# Substitutions in a nanobody against an ArsR-type domain

An arginine with an awkward neighbour marks this site: it sits on a helix of the target, close to another arginine on the starting nanobody. The target is an HTH arsR-type domain-containing protein from Caldisericota.

Target sequence: MKEAKEVFNVLSSELSIRILRLVVGRGEPVCVCEFATALERPSYEISKSLKQLRKISFLCSKRRGKYNYYSVQKINDAAKAVVFDVVAKLKDEIFKEDLNRFVKEVCSVKKR

Starting nanobody: QVQLQESGGGLVQAGGSLRLSCAASGRTSGIRQMGWYRQAPGKERELVATILPEDDTVYADSVRGRFTIARDNAKNTVYLQMNSLNPEDTAVYYCNARAIDDGDFITYEYWGQGTQVTVSS

Here is the predicted structure of the unmutated complex.
């Protein structure tokens, strides 16, 4: 019960949903500054949401040089996997806008 | 390594249509994104369209509504349907693919050789 509550608490955040959907839509690792640019939100808010998404095992991170990059984590819990899949398939206009900003603005600003 | 081969370019009159294809070969299992860029004489290479996981698409404003990108995952091939072409669409069109190496969080970028599209008035 506590674990399920935690998942839904994290996913009640618009920002957490946008982060998760962007990572899925990108299919590539993303760092905090790239999230901040694409989602038009401050880095400290991004970092807090990323911490929550890692805590529920939806994202993992790996350090590359100076930065931590975040990617989708394999989800072994069947119920969590279903919830994750629902989020991954959302098609609301805001997710398209986020992805457009990432592709057009982040990819055009050189970052390794 | 991933190799990209474009086809379908050519000469077409304004208002006409072309369909570009790009086939990926080699180590294609890591490919996450494929798309098209173009470069007109004297200009920098610019995004035309890209297709991402979950079939999300991104288009340049100048081609939105006229161009459609689609992917055949079974063939590792991406297509660009170009309708209502105008002379400003004249450029070399390059296929692009981005792939990740399994667990190391490294993204690799690959380019095709390009195919010429010429739109006459």
């Amino acid at each position: 019960m506590k674990e399920a509550k935690e998942v839904f608490n994290v996913l009640s955040s618009e920002l957490s949903i946008r982060i998760l959907r962007l990572v899925v839509g990108r299919g590539e690792p993303v760092c905090v500054c790239e999230f901040a640019t694409a989602l038009e939100r401050p880095s400290y808010e991004i970092s807090k949401s990323l911490k929550q998404l890692r805590k529920i095992s939806f994202l993992c991170s790996k350090r590359r040089g100076k930065y931590n990059y975040y990617s989708v984590q394999k989800i072994n819990d069947a119920a969590k996997a279903v919830v994750f899949d629902v989020v991954a398939k959302l098609k609301d206009e805001i997710f398209k806008e986020d992805l457009n900003r990432f592709v057009k603005e982040v990819c055009s600003v050189k970052k390794r | 390594q991933v190799q990209l081969q474009e086809s379908g370019g050519g000469l077409v009159q304004a208002g006409g249509s072309l369909r570009l294809s790009c086939a990926a070969s080699g180590r294609t299992s890591g490919i996450r994104q494929m798309g098209w860029y173009r470069q007109a004489p004297g200009k920098e290479r610019e995004l035309v369209a890209t297709i991402l996981p979950e079939d999300d698409t991104v288009y340049a404003d100048s081609v939105r509504g006229r161009f459609t990108i689609a992917r055949d995952n079974a063939k590792n091939t991406v297509y660009l349907q170009m309708n209502s072409l105008n002379p400003e669409d004249t450029a070399v069109y390059y296929c692009n693919a981005r792939a990740i190496d399994d667990g190391d969080f490294i993204t690799y970028e690959y380019w095709g050789q390009g195919t010429q599209v010429t739109v006459s008035s």

Every structure and binding outcome here was computed by a prediction model, and none was measured. Numbering is sequential along each chain, without an antibody scheme. The helix arginine is target R26, and its neighbour is binder R98. Substitutions always refer to the binder, and each round was compared with the current lead, initially the starting nanobody.

## Round 1: R32P and I106L

R32 in CDR1 rested against target G27, while I106 in CDR3 grazed target R64. Predicted affinity fell sharply, and both substitutions were dropped. No reliable binding pose emerged. Proline may have distorted CDR1, but its effect was not isolated.

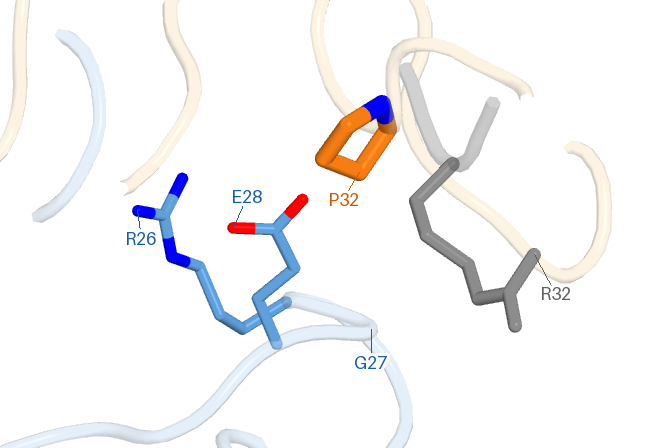
R32P near target R26, G27 and E28, with the old side chain gray, the new one orange and target residues blue. These views use one predicted model apiece and draw its polar contacts as dashes; only those that persist from model to model count as bonds in the text.

## Round 2: L52F and F105W

L52 in CDR2 touched target L99. F105 in CDR3 lay against target P29, K62, Y69 and S71. The calculation favored the pair, which became the current lead. F52 added target G25, R26 and V103, while W105 added target C60, S61 and Y70. Both larger rings plausibly buried more surface.

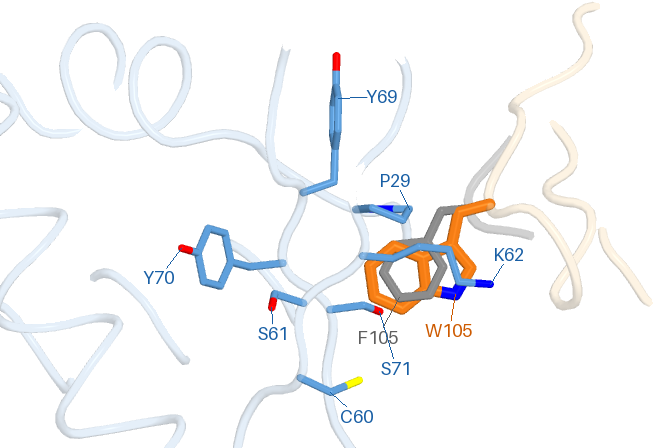
F105W among target P29, C60, S61, K62, Y69, Y70 and S71.

## Round 3: F52Y, D56T and D104S

F52 covered target G25, R26, L99 and V103. D56 in CDR2 formed salt bridges with target R21 and K91, and D104 in CDR3 brushed target K62 and R64. This variant was strongly disfavored by the calculation and discarded. Its placement was uncertain, but removing two acids beside a basic surface may have cost attraction.

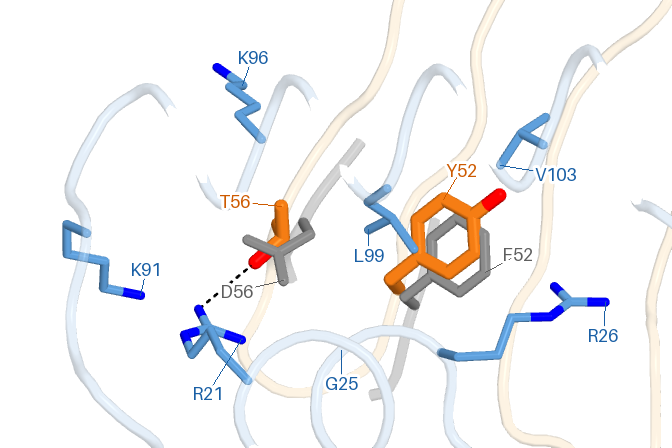
F52Y and D56T with target R21, G25, R26, K91, L99 and V103.

## Round 4: F52L, I100L and W105F

F52 and W105 held their broad contacts, and I100 in CDR3 touched target P29. Predicted affinity fell, so the current lead stayed. L100 still met target P29, but L52 reached only target L99 and V103, and F105 only target P29, K62 and Y69. The reduced coverage probably contributed.

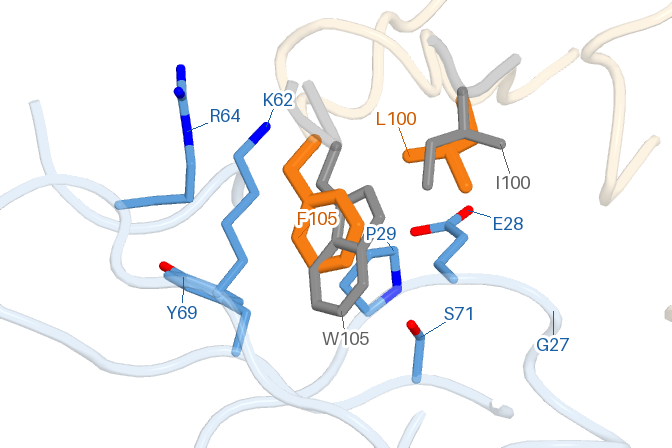
W105F and I100L near target E28, P29, K62, Y69 and S71.

## Round 5: P53S, V58N and D104N

In CDR2, P53 met target G27, and V58 sat against target L99, N100 and V103. D104 remained peripheral. The calculation heavily disfavored the set, and none was kept. The model found no dependable pose. A polar amide may suit that largely hydrophobic patch poorly, or serine may have loosened the loop.

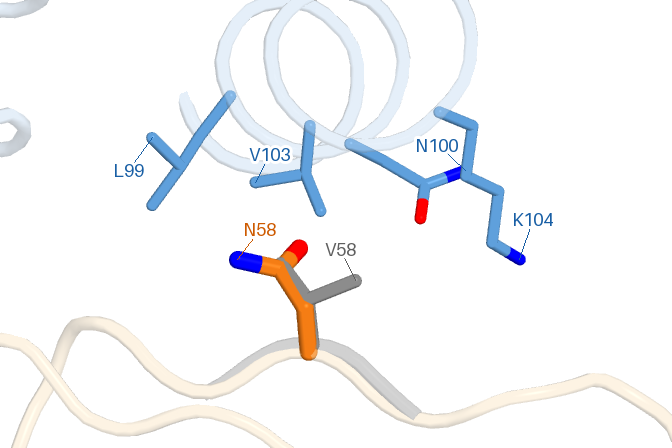
V58N, with the variant laid onto the earlier design's pose, beside target L99, N100, V103 and K104.

## Round 6: E54L, D104G and T107V

E54 in CDR2 touched target V24 and made a backbone hydrogen bond with target K91. D104 skimmed the surface, and T107 in CDR3 hydrogen-bonded to target E28. Predicted affinity rose, and all three entered the current lead. L54 nestled against target V24, G25 and A88, V107 leaned on target E28, and G104 made little contact. Better nonpolar packing may have outweighed the lost polar bonds, including D56's salt bridge to target K91.

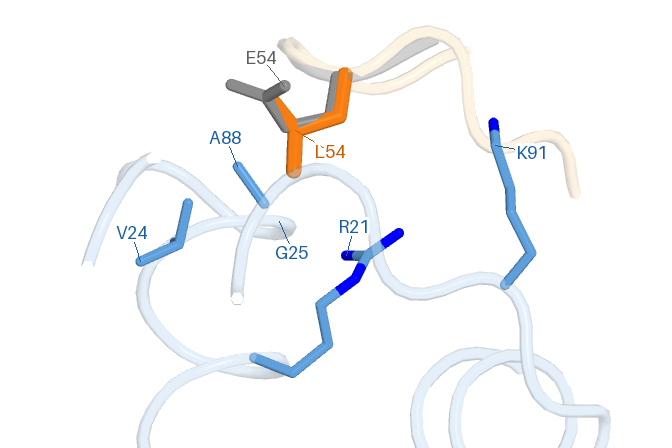
E54L among target R21, V24, G25, A88 and K91.

## Round 7: G104H and W105D

G104 scarcely met the target, whereas W105 spanned target P29 and six strand residues. The pair was disfavored by the calculation and set aside. H104 only grazed target R64. D105 gained a salt bridge to target K62 and a backbone hydrogen bond to target R64, apparently too little to replace the ring's packing.

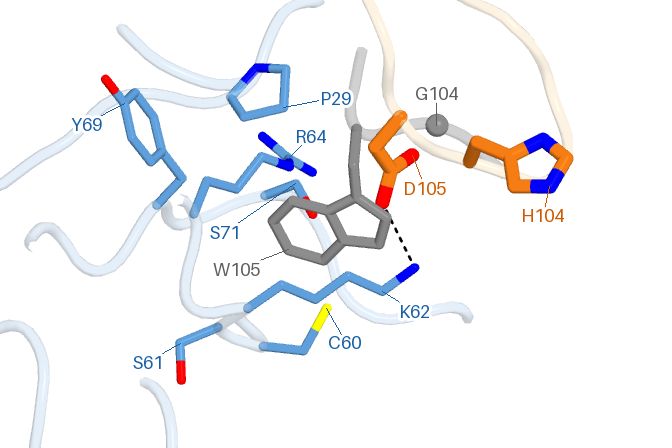
W105D and G104H with target P29, C60, S61, K62, R64, Y69 and S71.

## Round 8: L54N and D56E

L54 lay on target V24, G25 and A88, while D56 paired with target R21 and touched target L99. Predicted affinity declined, leaving the current lead unchanged. E56 preserved both contacts, but N54 only brushed target R21 and G25. Lost hydrophobic packing seemed the likelier cause.

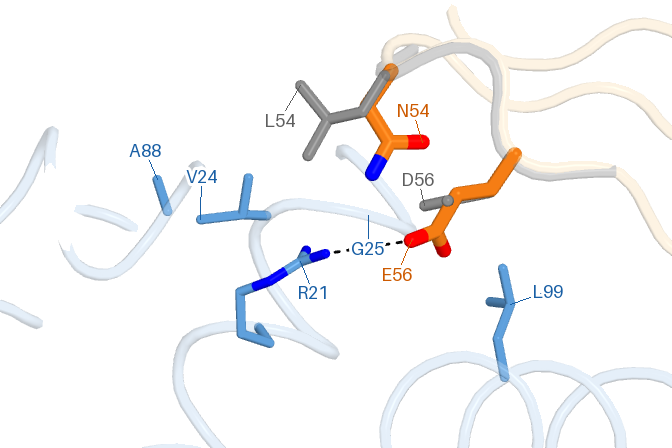
D56E and L54N near target R21, V24, G25, A88 and L99.

## Round 9: S29D, D55G and I100L

Neither S29 in CDR1 nor D55 in CDR2 had a stable target contact, and I100 lightly touched target G27 and E28. The calculation favored this combination, making it the current lead. D29 and G55 stayed clear of the target, L100 also grazed target P29, and binder R32 gained packing against target E28. These small shifts did not clearly explain the gain.

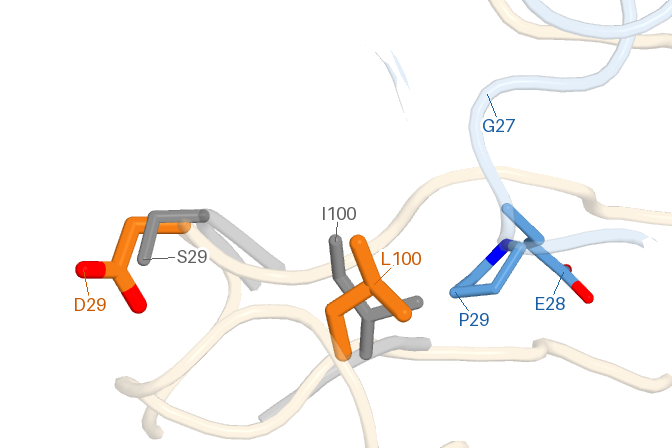
I100L and S29D, shown with target G27, E28 and P29.

## Round 10: L54I and D56S

L54 still covered target V24, G25 and A88, and D56 held its salt bridge to target R21. Predicted affinity dropped steeply, and the pair was abandoned. I54 retained only target G25, while S56 merely skimmed target L99. A short, neutral serine cannot replace a salt bridge, which may have been the main cost.

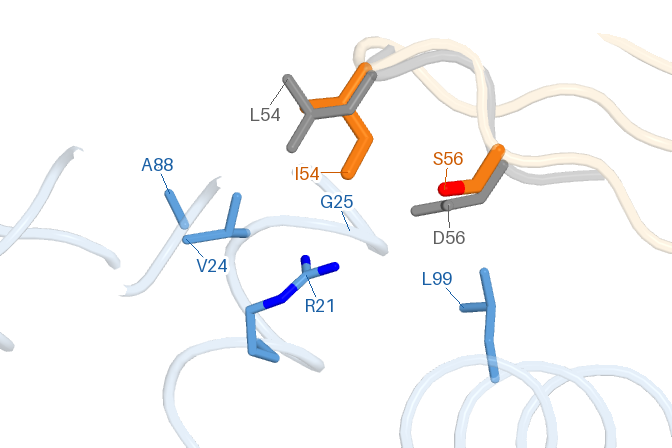
L54I and D56S beside target R21, V24, G25, A88 and L99.

## Round 11: F52L, D56G and V58R

All three original residues touched target L99. F52 also met target R26 and V103, D56 met target R21, and V58 met target N100 and V103. The calculation strongly disfavored the variant, so the current lead stood. No credible pose remained. Losing an acid and adding an arginine probably suited this basic face poorly.

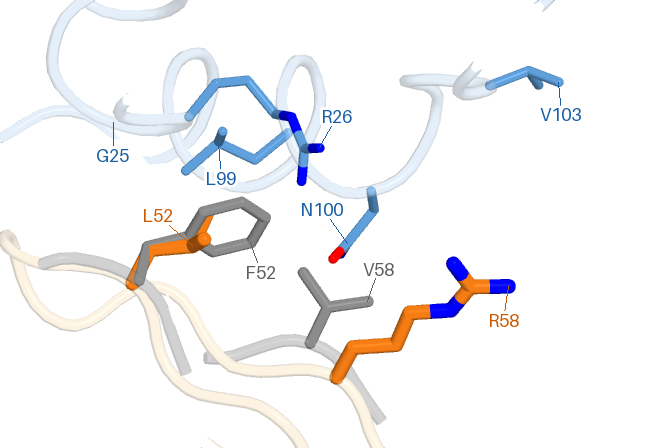
F52L and V58R with target G25, R26, L99, N100 and V103.

## Round 12: L100H and G104S

L100 lightly contacted the target's G27–P29 loop, and G104 grazed target P29. Predicted affinity fell, and neither was retained. Yet H100 touched target P29 and hydrogen-bonded to the backbone of target G27, while S104 made a backbone hydrogen bond with target K62. The added contacts left the decline unexplained.

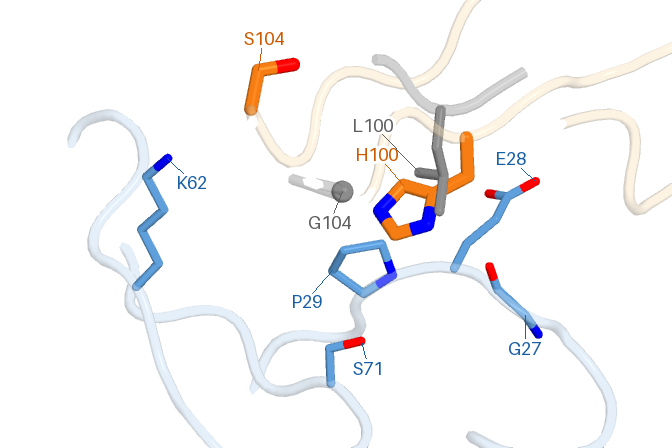
L100H and G104S near target G27, E28, P29, K62 and S71.

## Round 13: D29S, F52L and W105F

D29 had no lasting contact, F52 touched target R26, L99 and V103, and W105 covered the strand patch. These reversions were heavily disfavored by the calculation and dropped. S29 remained detached, L52 kept only target L99, and binder R32 lost target G27 and E28. F105 retained all of tryptophan's partners, so the contacts explained the loss only partly.

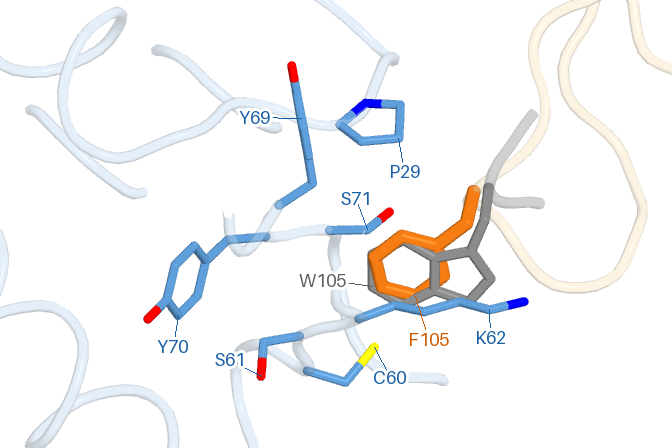
W105F against target P29, C60, S61, K62, Y69, Y70 and S71.

## Round 14: L54F, R98G and L100M

L54 rested on target V24, G25 and A88. R98 in CDR3 formed a salt bridge with target E28 despite nearby target R26, and L100 grazed the same loop. Predicted affinity plunged, and the current lead remained. M100 met target E28 and P29, but F54 kept only target V24 and G98 lost contact. Any relief from charge repulsion apparently failed to offset these losses.

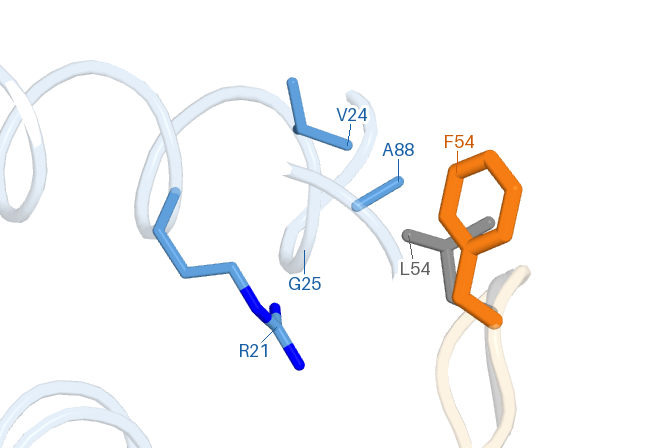
L54F beside target R21, V24, G25 and A88.

## Round 15: F52V, L54I and G104D

F52 contacted target R26, L99 and V103, L54 contacted target V24, G25 and A88, and G104 brushed target P29. Predicted affinity rose, and this became the current lead. V52 met target G25, R26 and L99. I54 touched target R21 and G25, forming a backbone-to-backbone hydrogen bond with the latter, while D104 grazed target K62 and R64. The two branched residues may have seated CDR2 better. Isoleucine had also appeared in round 10, so its value may depend on neighbours such as D56.

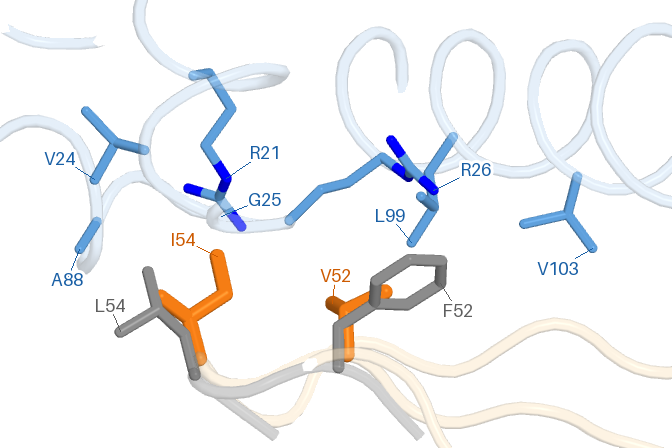
L54I and F52V among target R21, V24, G25, R26, A88, L99 and V103.

## Round 16: R98W, G103D and I106E

In CDR3, R98 paired with target E28, G103 made a backbone hydrogen bond with target K62, and I106 skimmed target R64. The calculation disfavored the trio by a wide margin, and it was discarded. No trustworthy pose was found. The missing salt bridge or the loss of glycine's flexibility could have been responsible.

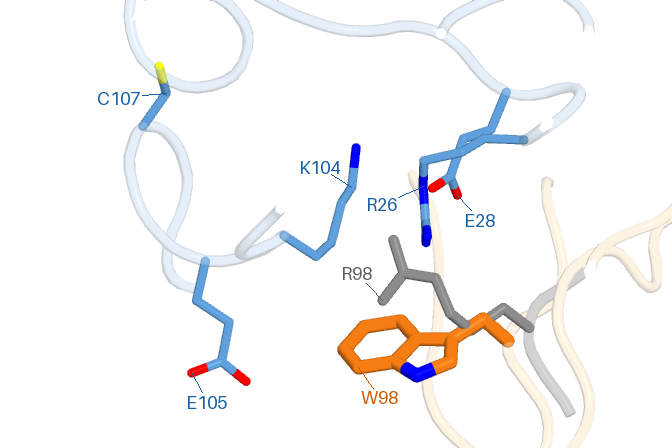
R98W, shown with target R26, E28, K104, E105 and C107.

## The final design

The round 15 design was the best overall, with a confidently modelled interface and predicted affinity far above the start. It carried S29D, L52V, E54I, D55G, I100L, F105W and T107V, with position 104 back at aspartate.

Final nanobody: QVQLQESGGGLVQAGGSLRLSCAASGRTDGIRQMGWYRQAPGKERELVATIVPIGDTVYADSVRGRFTIARDNAKNTVYLQMNSLNPEDTAVYYCNARALDDGDWIVYEYWGQGTQVTVSS

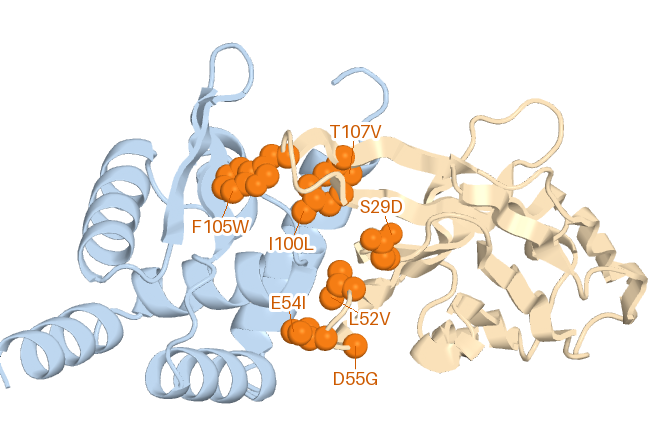
The whole final complex, with the target pale blue, the binder pale orange and side chains that differ from the start as orange spheres.

## What this target wants

No substitution was tested alone, so these preferences are inferences. On the target's helices, the predictions favor nonpolar CDR2 side chains: valine or phenylalanine at binder position 52, leucine or isoleucine at 54 depending on its neighbours, and V58 against target L99 and V103. On the target's strands, they favor a broad ring at binder position 105, preferably tryptophan, with G103 bonding to target K62.

They also favor keeping the charge pairs: binder D56 with target R21, and binder R98 with target E28. Every variant replacing either binder residue was disfavored. Framework D61 and CDR3 D102 supplied further salt bridges, to target K104 and K74.

The predictions argue against neutralizing binder position 56, putting polar or basic groups at 58, and trading nonpolar packing at 54 or 105 for small polar side chains. Extra hydrogen bonds at the rim did not guarantee higher predicted affinity.